# Editing a minibinder against an ECF-type sigma factor

The target was an RNA polymerase ECF-type sigma factor from Alphaproteobacteria, possibly just one domain of it.

Target sequence: MSGPVGQSERQDALYADAAAAHGGMIARLSAGYEADPALREDLEQEIHLQLWRSFASFAGQCSLSTWVHRIAHNVGARHVQRAVRTKPGAFVDLDGIDIADGRAGPEERADTGATLERLYGLIWRLRPIDRQVLLLHLEEVDAAASAEITGLTPGAIATRIHRIKALLARQFAEGNRP

Starting binder, 68 residues: MRRRFRRFVFRFLRRRRRGGRSERREELIQMLRWLARLIWLVAGDGWNEDLLIEVLKVLRERRERREQ

Predicted starting complex, target first:
């Protein structure tokens, strides 16, 4: 180590390795945490910034993959939490099935894009903790890492996943009905 | 410090967008796997090939619109 320049080069190298290995995952998580394309790009850049900064203190406490997930999900969850404070009525309670607060849908005809947009729309209505749990599940993060990232017990995560599945299945089936 | 990070990260993100055919293919594959897991979560036992095919059609059409 030859002083500050050597540490900056190490930090940059760790970040480059992490970004090369997990950049696609960060992009997917950004889409899960933010519906607006412009704000999504900003969120993705913020995740990369915090990830880069984190490598000043990373000492191999966990796998690189787990570290990246911790940073990305913390940033993403904070982002959604700010949105909840701004528009609290736009998000779905886990135990509730009331989606009418989203207003009657626009009259716009939904052709080939409707199914994918409906799937993402279901994700974007979840509260921060529920969305975090779902996105970790979709990225196949194991139960122990997911518990550490969310602060929930593995049992609480499993319970939430079960309830999220039921909610999403019901919402999706309702959208398919004539 | 922040300026050095911004230039470094911006360059990296631009390289990913201009990456080779195999990098774009790998990203597409990972997106499809992610979406397949979402469909499985939503549809459960009712999951079927027709739903997956519809999602793939939408993804192909979104790529074509971006290339315009």

All structures and binding effects described here were predicted by computation, and none was measured.

## The first helix

The first variant made the edits F5W/L13Q in the binder's first helix, where F5 lay against the target's H48, L49 and W52, and L13 against Q45 and H48. Predicted affinity held level, so the starting design remained the incumbent, the best design so far. W5 kept L49 and W52, while Q13 kept only H48. The pair was tolerated, though one edit could have masked the other.

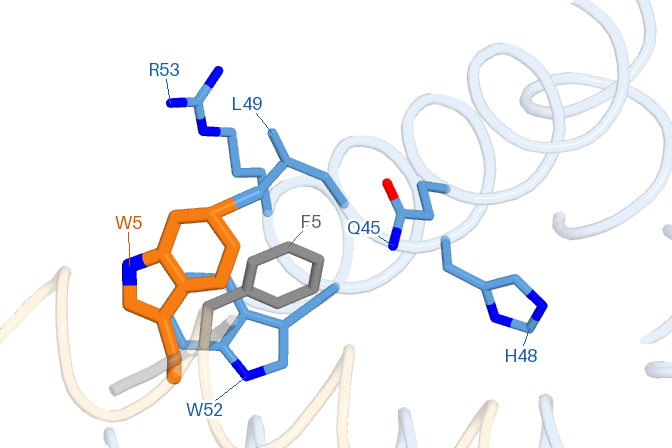
F5W beside the target's Q45, H48, L49, W52 and R53, with the old side chain gray, the new one orange and target residues blue. Each close-up shows one of several predicted models, with close polar atoms joined by dashes; the text follows the consensus of the predictions, so the two can differ.

## The second helix and its surroundings

R37K replaced a second-helix arginine that lay against the target's L138 and E140, hydrogen-bonding to the backbone of the former and forming a salt bridge with the latter. Computed binding was about the same, and the edit was not kept. K37 could not be placed reliably, so whether its positive charge still reached E140 was unknown.

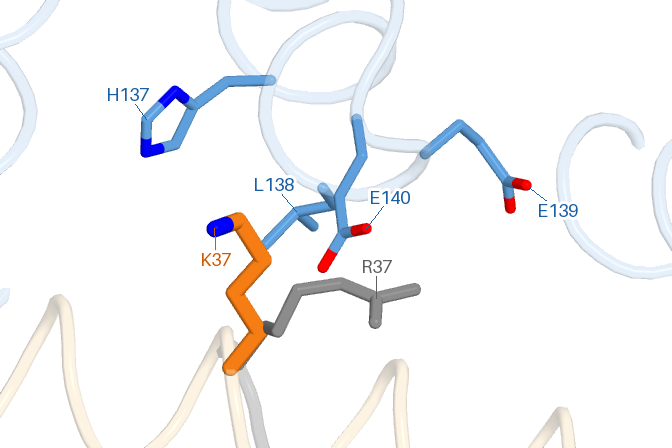
R37K with the target's H137, L138, E139 and E140.

R2E/A43Q changed a residue in the binder's opening loop and another in the second helix, neither in consistent contact with the target. Predicted affinity rose, making this the incumbent. The new residues found no stable partners either, and binder L35 lost contact with target Y120. These contacts did not explain the gain.

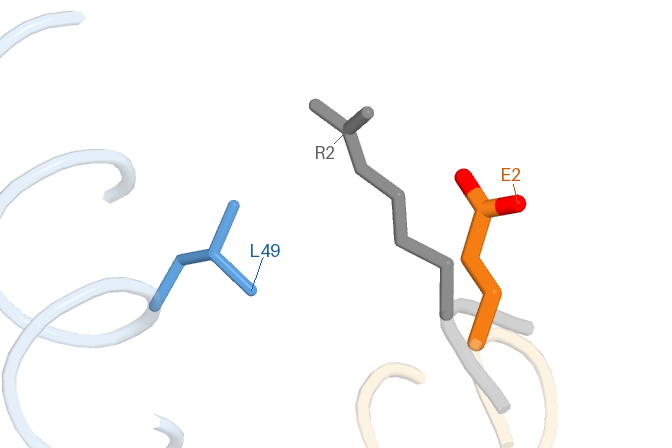
R2E near the target's L49.

Next came W34F. This second-helix tryptophan touched the target's R28, Y120, I123, L135, L138 and E139, and hydrogen-bonded to E139. With phenylalanine, computed binding went up, and the edit was carried forward. F34 retained R28, L135, L138 and E139 but gave up Y120, I123 and the hydrogen bond. The smaller ring may have settled more easily into this partly hydrophobic site: touching more residues need not mean fitting better.

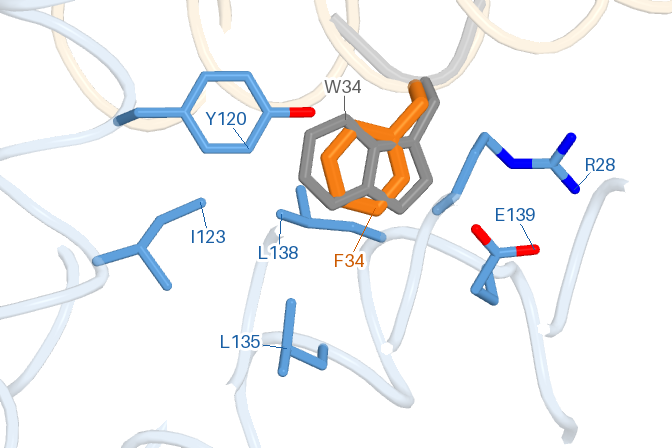
W34F among the target's R28, Y120, I123, L135, L138 and E139.

L35M/V58A paired edits in the second and third helices. In the incumbent's model, L35 rested on the target's Y120 and V58 on its L116. Predicted affinity rose, and both edits joined the incumbent. M35 reached L119 as well as Y120, A58 touched T112 and L116, and binder L59 and R62 also came against L116. Flexible methionine and small alanine may have let the helices seat more closely, but their contributions were not separated.

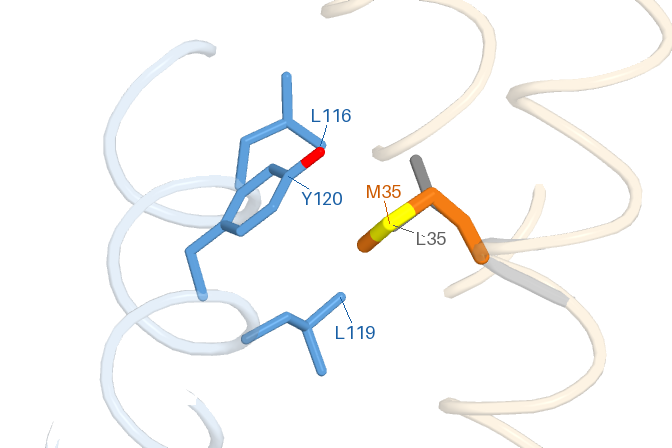
L35M with the target's L116, L119 and Y120.

## The first helix and the end of the third

V9Y/R62N altered first-helix V9, which touched the target's Y15 and H48, and third-helix R62, which lay on L116. Computed binding went up, and this variant became the incumbent. Y9 sat against Q45 and H48, while N62 only grazed L116. The first helix's other contacts shifted too: R4 moved its hydrogen bond from target S8 to Q11 and settled against D12, F12 gained G23, L13 lost H48, and R16 loosened from G23. Tyrosine's broad ring and polar tip plausibly suited the glutamine and histidine, although this pair alone could not establish that.

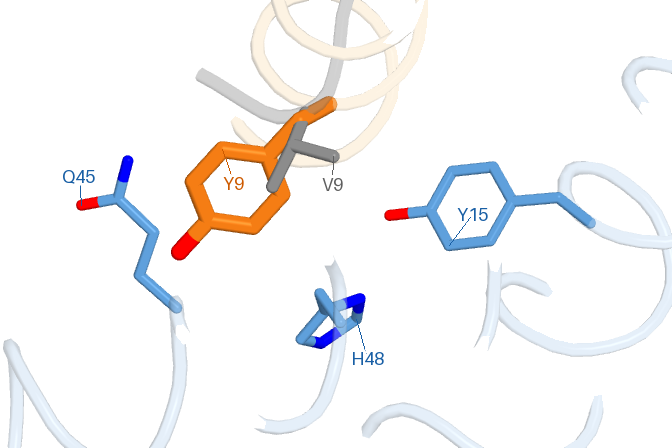
V9Y with the target's Y15, Q45 and H48.

R4S/A58Y came next. Binder R4 formed a salt bridge with target D12, hydrogen-bonded to Q11 and leaned on W52; A58 touched T112 and L116. Predicted affinity fell, and the incumbent stayed. S4 managed only a hydrogen bond to D12. Y58 added G113 to its contacts and binder F5 gained Y15, but binder E61 lost its hydrogen bond to T112. The missing charge, the bulk at position 58, or both could have been responsible.

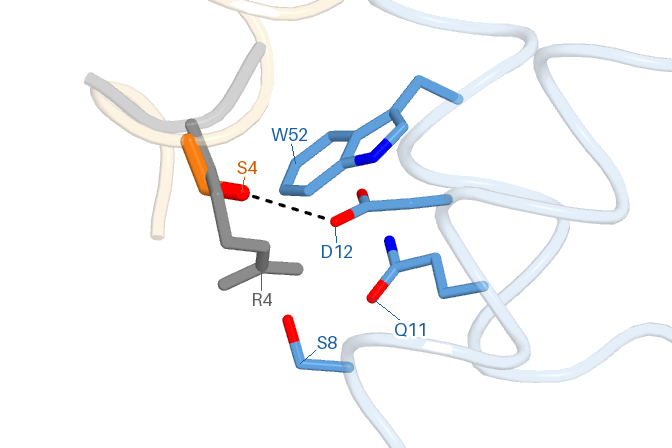
R4S with the target's S8, Q11, D12 and W52.

F5W was then tried alone, with F5 still against the target's H48, L49 and W52. Computed binding went down, so phenylalanine was retained. W5 kept those partners and added Y15 and Q45, while binder E2 picked up L49. The extra contacts did not explain the loss, though the larger ring may have fitted awkwardly. Its earlier neutral result had come alongside L13Q and with valine at position 9, so context may have mattered.

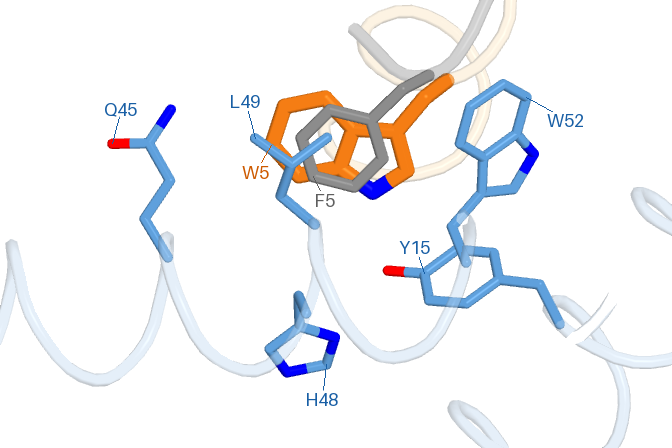
F5W among the target's Y15, Q45, H48, L49 and W52.

N62R restored the original arginine in place of an asparagine that just brushed the target's L116. Predicted affinity was essentially unchanged, and N62 stayed. Arginine made equally faint contact. Since position 62 mattered so little here, V9Y was the likely source of the gain from V9Y/R62N.

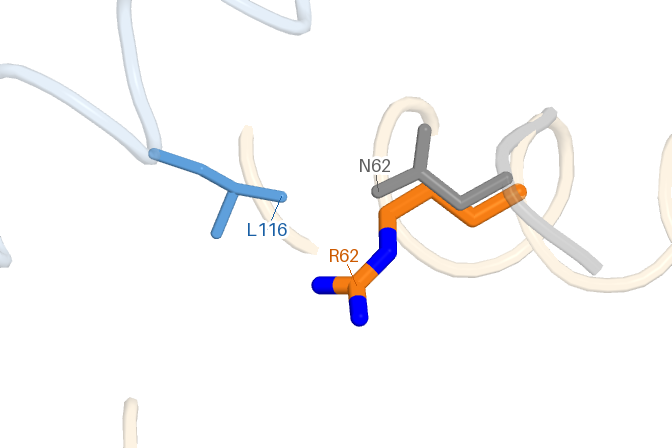
N62R beside the target's L116.

R16F replaced a first-helix arginine that skimmed the target's G23, G24 and A27. Computed binding went down, and the edit was dropped. F16 lay against both glycines and binder F5 gained Y15, but binder R4 traded its Q11 hydrogen bond for one to S8 and stopped packing against D12. Accommodating a rigid ring may have disturbed contacts farther along the helix.

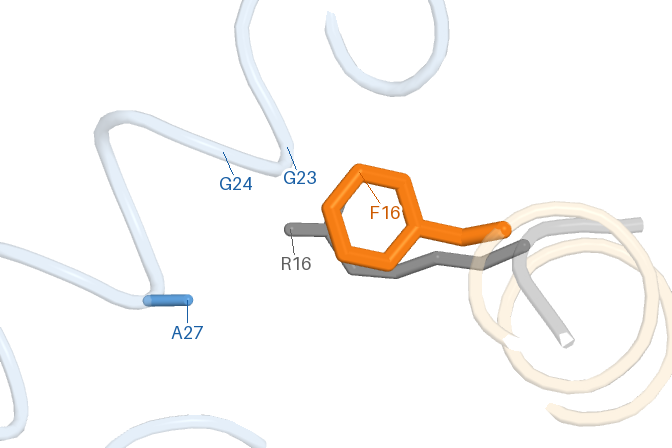
R16F with the target's G23, G24 and A27.

R4S/F5W changed two neighbors together: R4, which engaged the target's Q11, D12 and W52, and F5, which touched H48, L49 and W52. Predicted affinity fell, leaving the incumbent in place. S4 had no lasting contact, W5 held only L49, and binder F12 lost G23. This end of the helix appeared to have loosened, but because F5W was unfavorable alone, the share due to R4S was unclear.

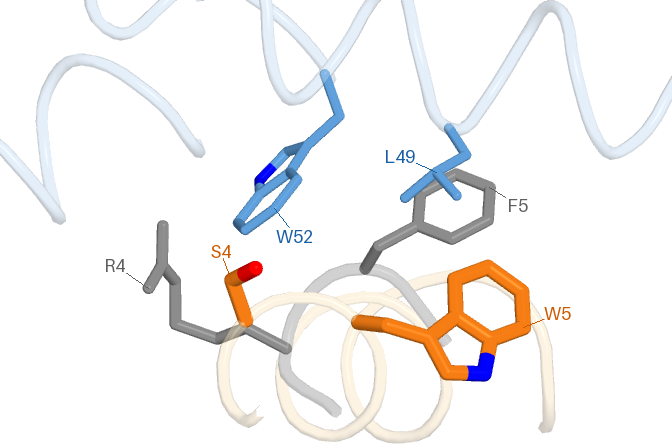
R4S/F5W near the target's L49 and W52, with the old binder laid onto the new pose.

In F12S/R16Y, the outgoing F12 covered the target's A19, G23 and H48, while R16 lightly met G23, G24 and A27. Computed binding went down, and neither edit was kept. S12 merely brushed Y15, and Y16 did the same at G24. Binder F5 gained Y15, and binder E27 gained G24 and a salt bridge to R28, evidently without compensating. Serine probably left uncovered the flat alanine and glycine surface that suited a ring, though the aromatic at position 16 may also have hurt.

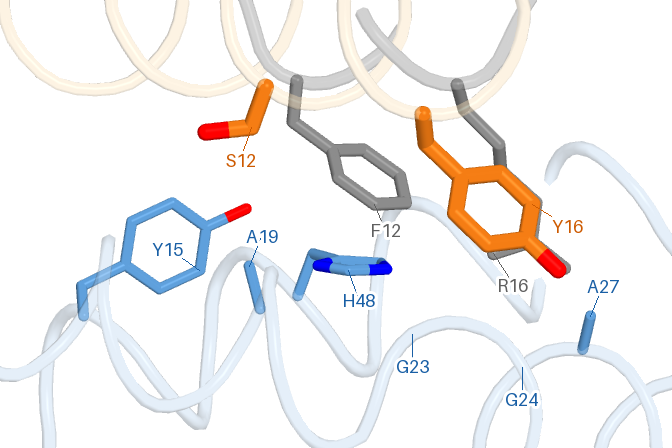
F12S/R16Y with the target's Y15, A19, G23, G24, A27 and H48.

R4S/E61I combined the replacement of R4, partner to the target's Q11, D12 and W52, with that of third-helix E61, which hydrogen-bonded to T112. Predicted affinity fell, and the incumbent stood. S4 was left in marginal contact with D12, and I61 with T112. Serine lacks arginine's charge and reach, and isoleucine's side chain cannot hydrogen-bond, so either loss could have counted.

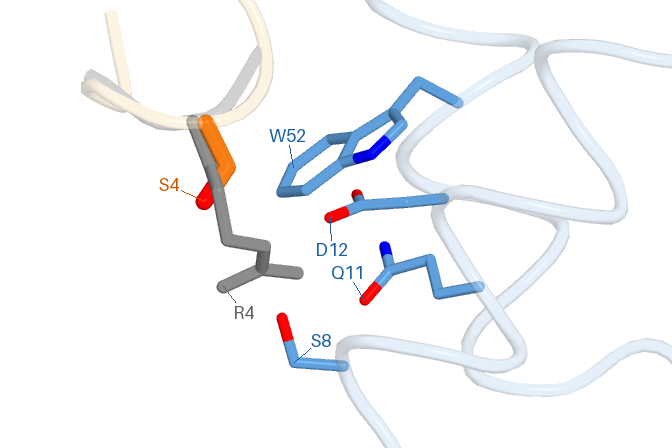
R4S near the target's S8, Q11, D12 and W52.

## Contacts across the binder's helices

F8V/L41F shrank first-helix F8, which lay on the target's D12 and Y15, and enlarged second-helix L41, which touched H137 and K165. Computed binding stayed about where it was, so the incumbent was retained. V8 kept the same partners, F41 additionally reached L134, I161, I164 and L168, and binder M35 lost L116. Both sites may have been tolerant, or a gain at one may have offset a loss at the other.

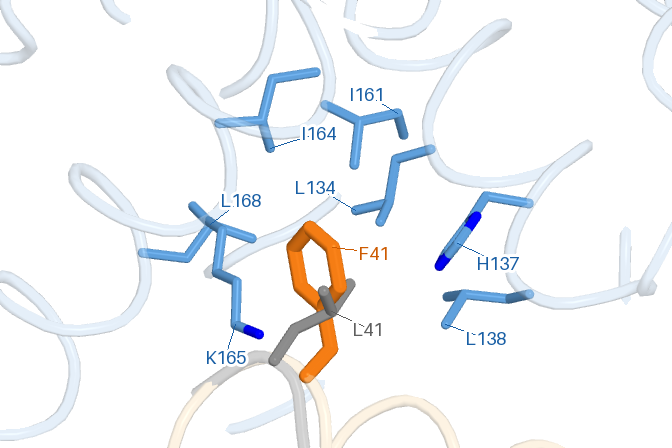
L41F among the target's L134, H137, L138, I161, I164, K165 and L168.

R15Y changed a first-helix arginine with only a glancing contact to the target's A20. Predicted affinity fell, and R15 stayed. Y15 of the binder made no consistent target contact. So small a change in contacts offered little explanation, though the lost charge or arginine's greater preference for helices might have mattered.

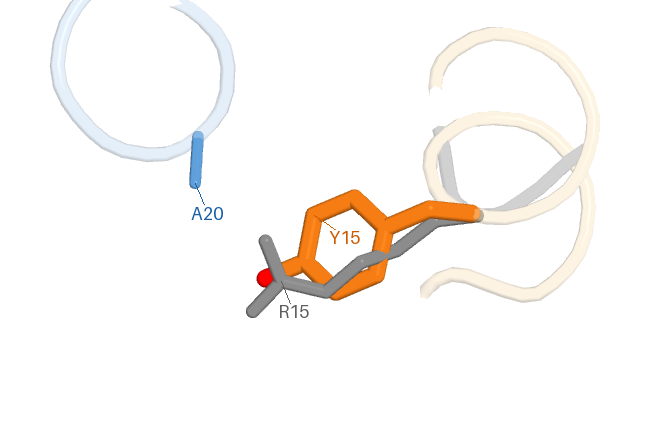
R15Y near the target's A20.

L38V/E54Y edited second-helix L38, which nestled against the target's L119, I123 and L138, and third-helix E54, which hydrogen-bonded to T115. Computed binding went down sharply, and the variant was discarded. V38 reached only L119, while Y54 lay on T112 without the T115 bond. Binder M31, F34 and M35 lost Y120, E139 and L119 respectively, although R16 gained a salt bridge to E44. Shorter, branched valine probably underfilled the hydrophobic patch and unsettled its neighbors, but E54Y could have contributed.

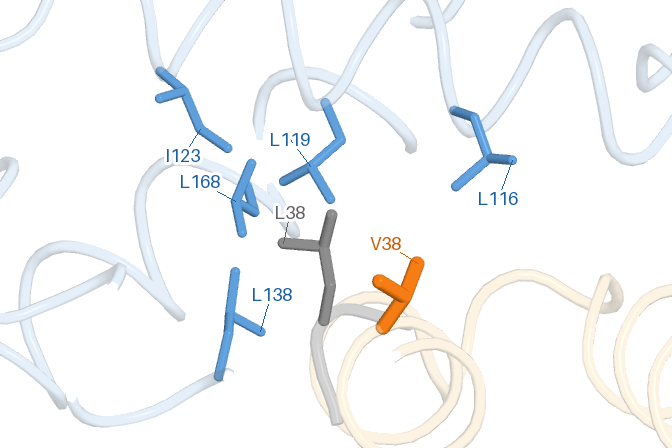
L38V with the target's L116, L119, I123, L138 and L168.

## What this target wants

The best design overall was the incumbent established by V9Y/R62N. It carried R2E/V9Y/W34F/L35M/A43Q/V58A/R62N, with a confidently modelled interface and predicted affinity far above that of the start.

Final binder: MERRFRRFYFRFLRRRRRGGRSERREELIQMLRFMARLIWLVQGDGWNEDLLIEVLKALRENRERREQ

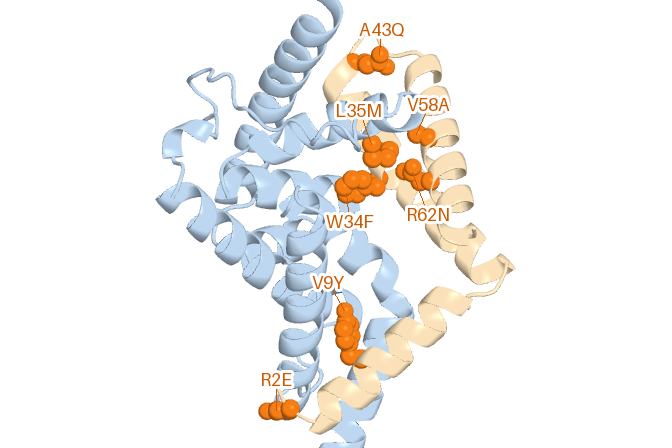
The whole final complex, with the target pale blue, the binder pale orange and side chains that differ from the start as orange spheres.

Along the binder's first helix, the predictions favored aromatics of suitable size: F5 against the target's H48, L49 and W52, Y9 against Q45 and H48, and F12 over A19 and G23. They also favored long, positively charged R4 beside Q11 and D12, although R4 and F12 were only changed alongside other edits.

In the second helix, they favored phenylalanine over tryptophan at position 34, against the target's R28, L135 and L138. Hydrophobic M35 and L38 covered the patch around L119, and R37 paired with E140. Binder I39, V42 and L51 extended the hydrophobic contact across L119, L168 and F172, but were never varied. In the third helix, the favored design had small A58 against T112 and L116, with E54 and E61 hydrogen-bonding to T115 and T112; that evidence also came from paired edits. Position 62 accepted asparagine or arginine.

The predictions argued against tryptophan at position 5 in the final setting, tyrosine at 15 and aromatics at 16. They also disfavored the combinations that shortened R4, F12 or L38, above all L38V/E54Y.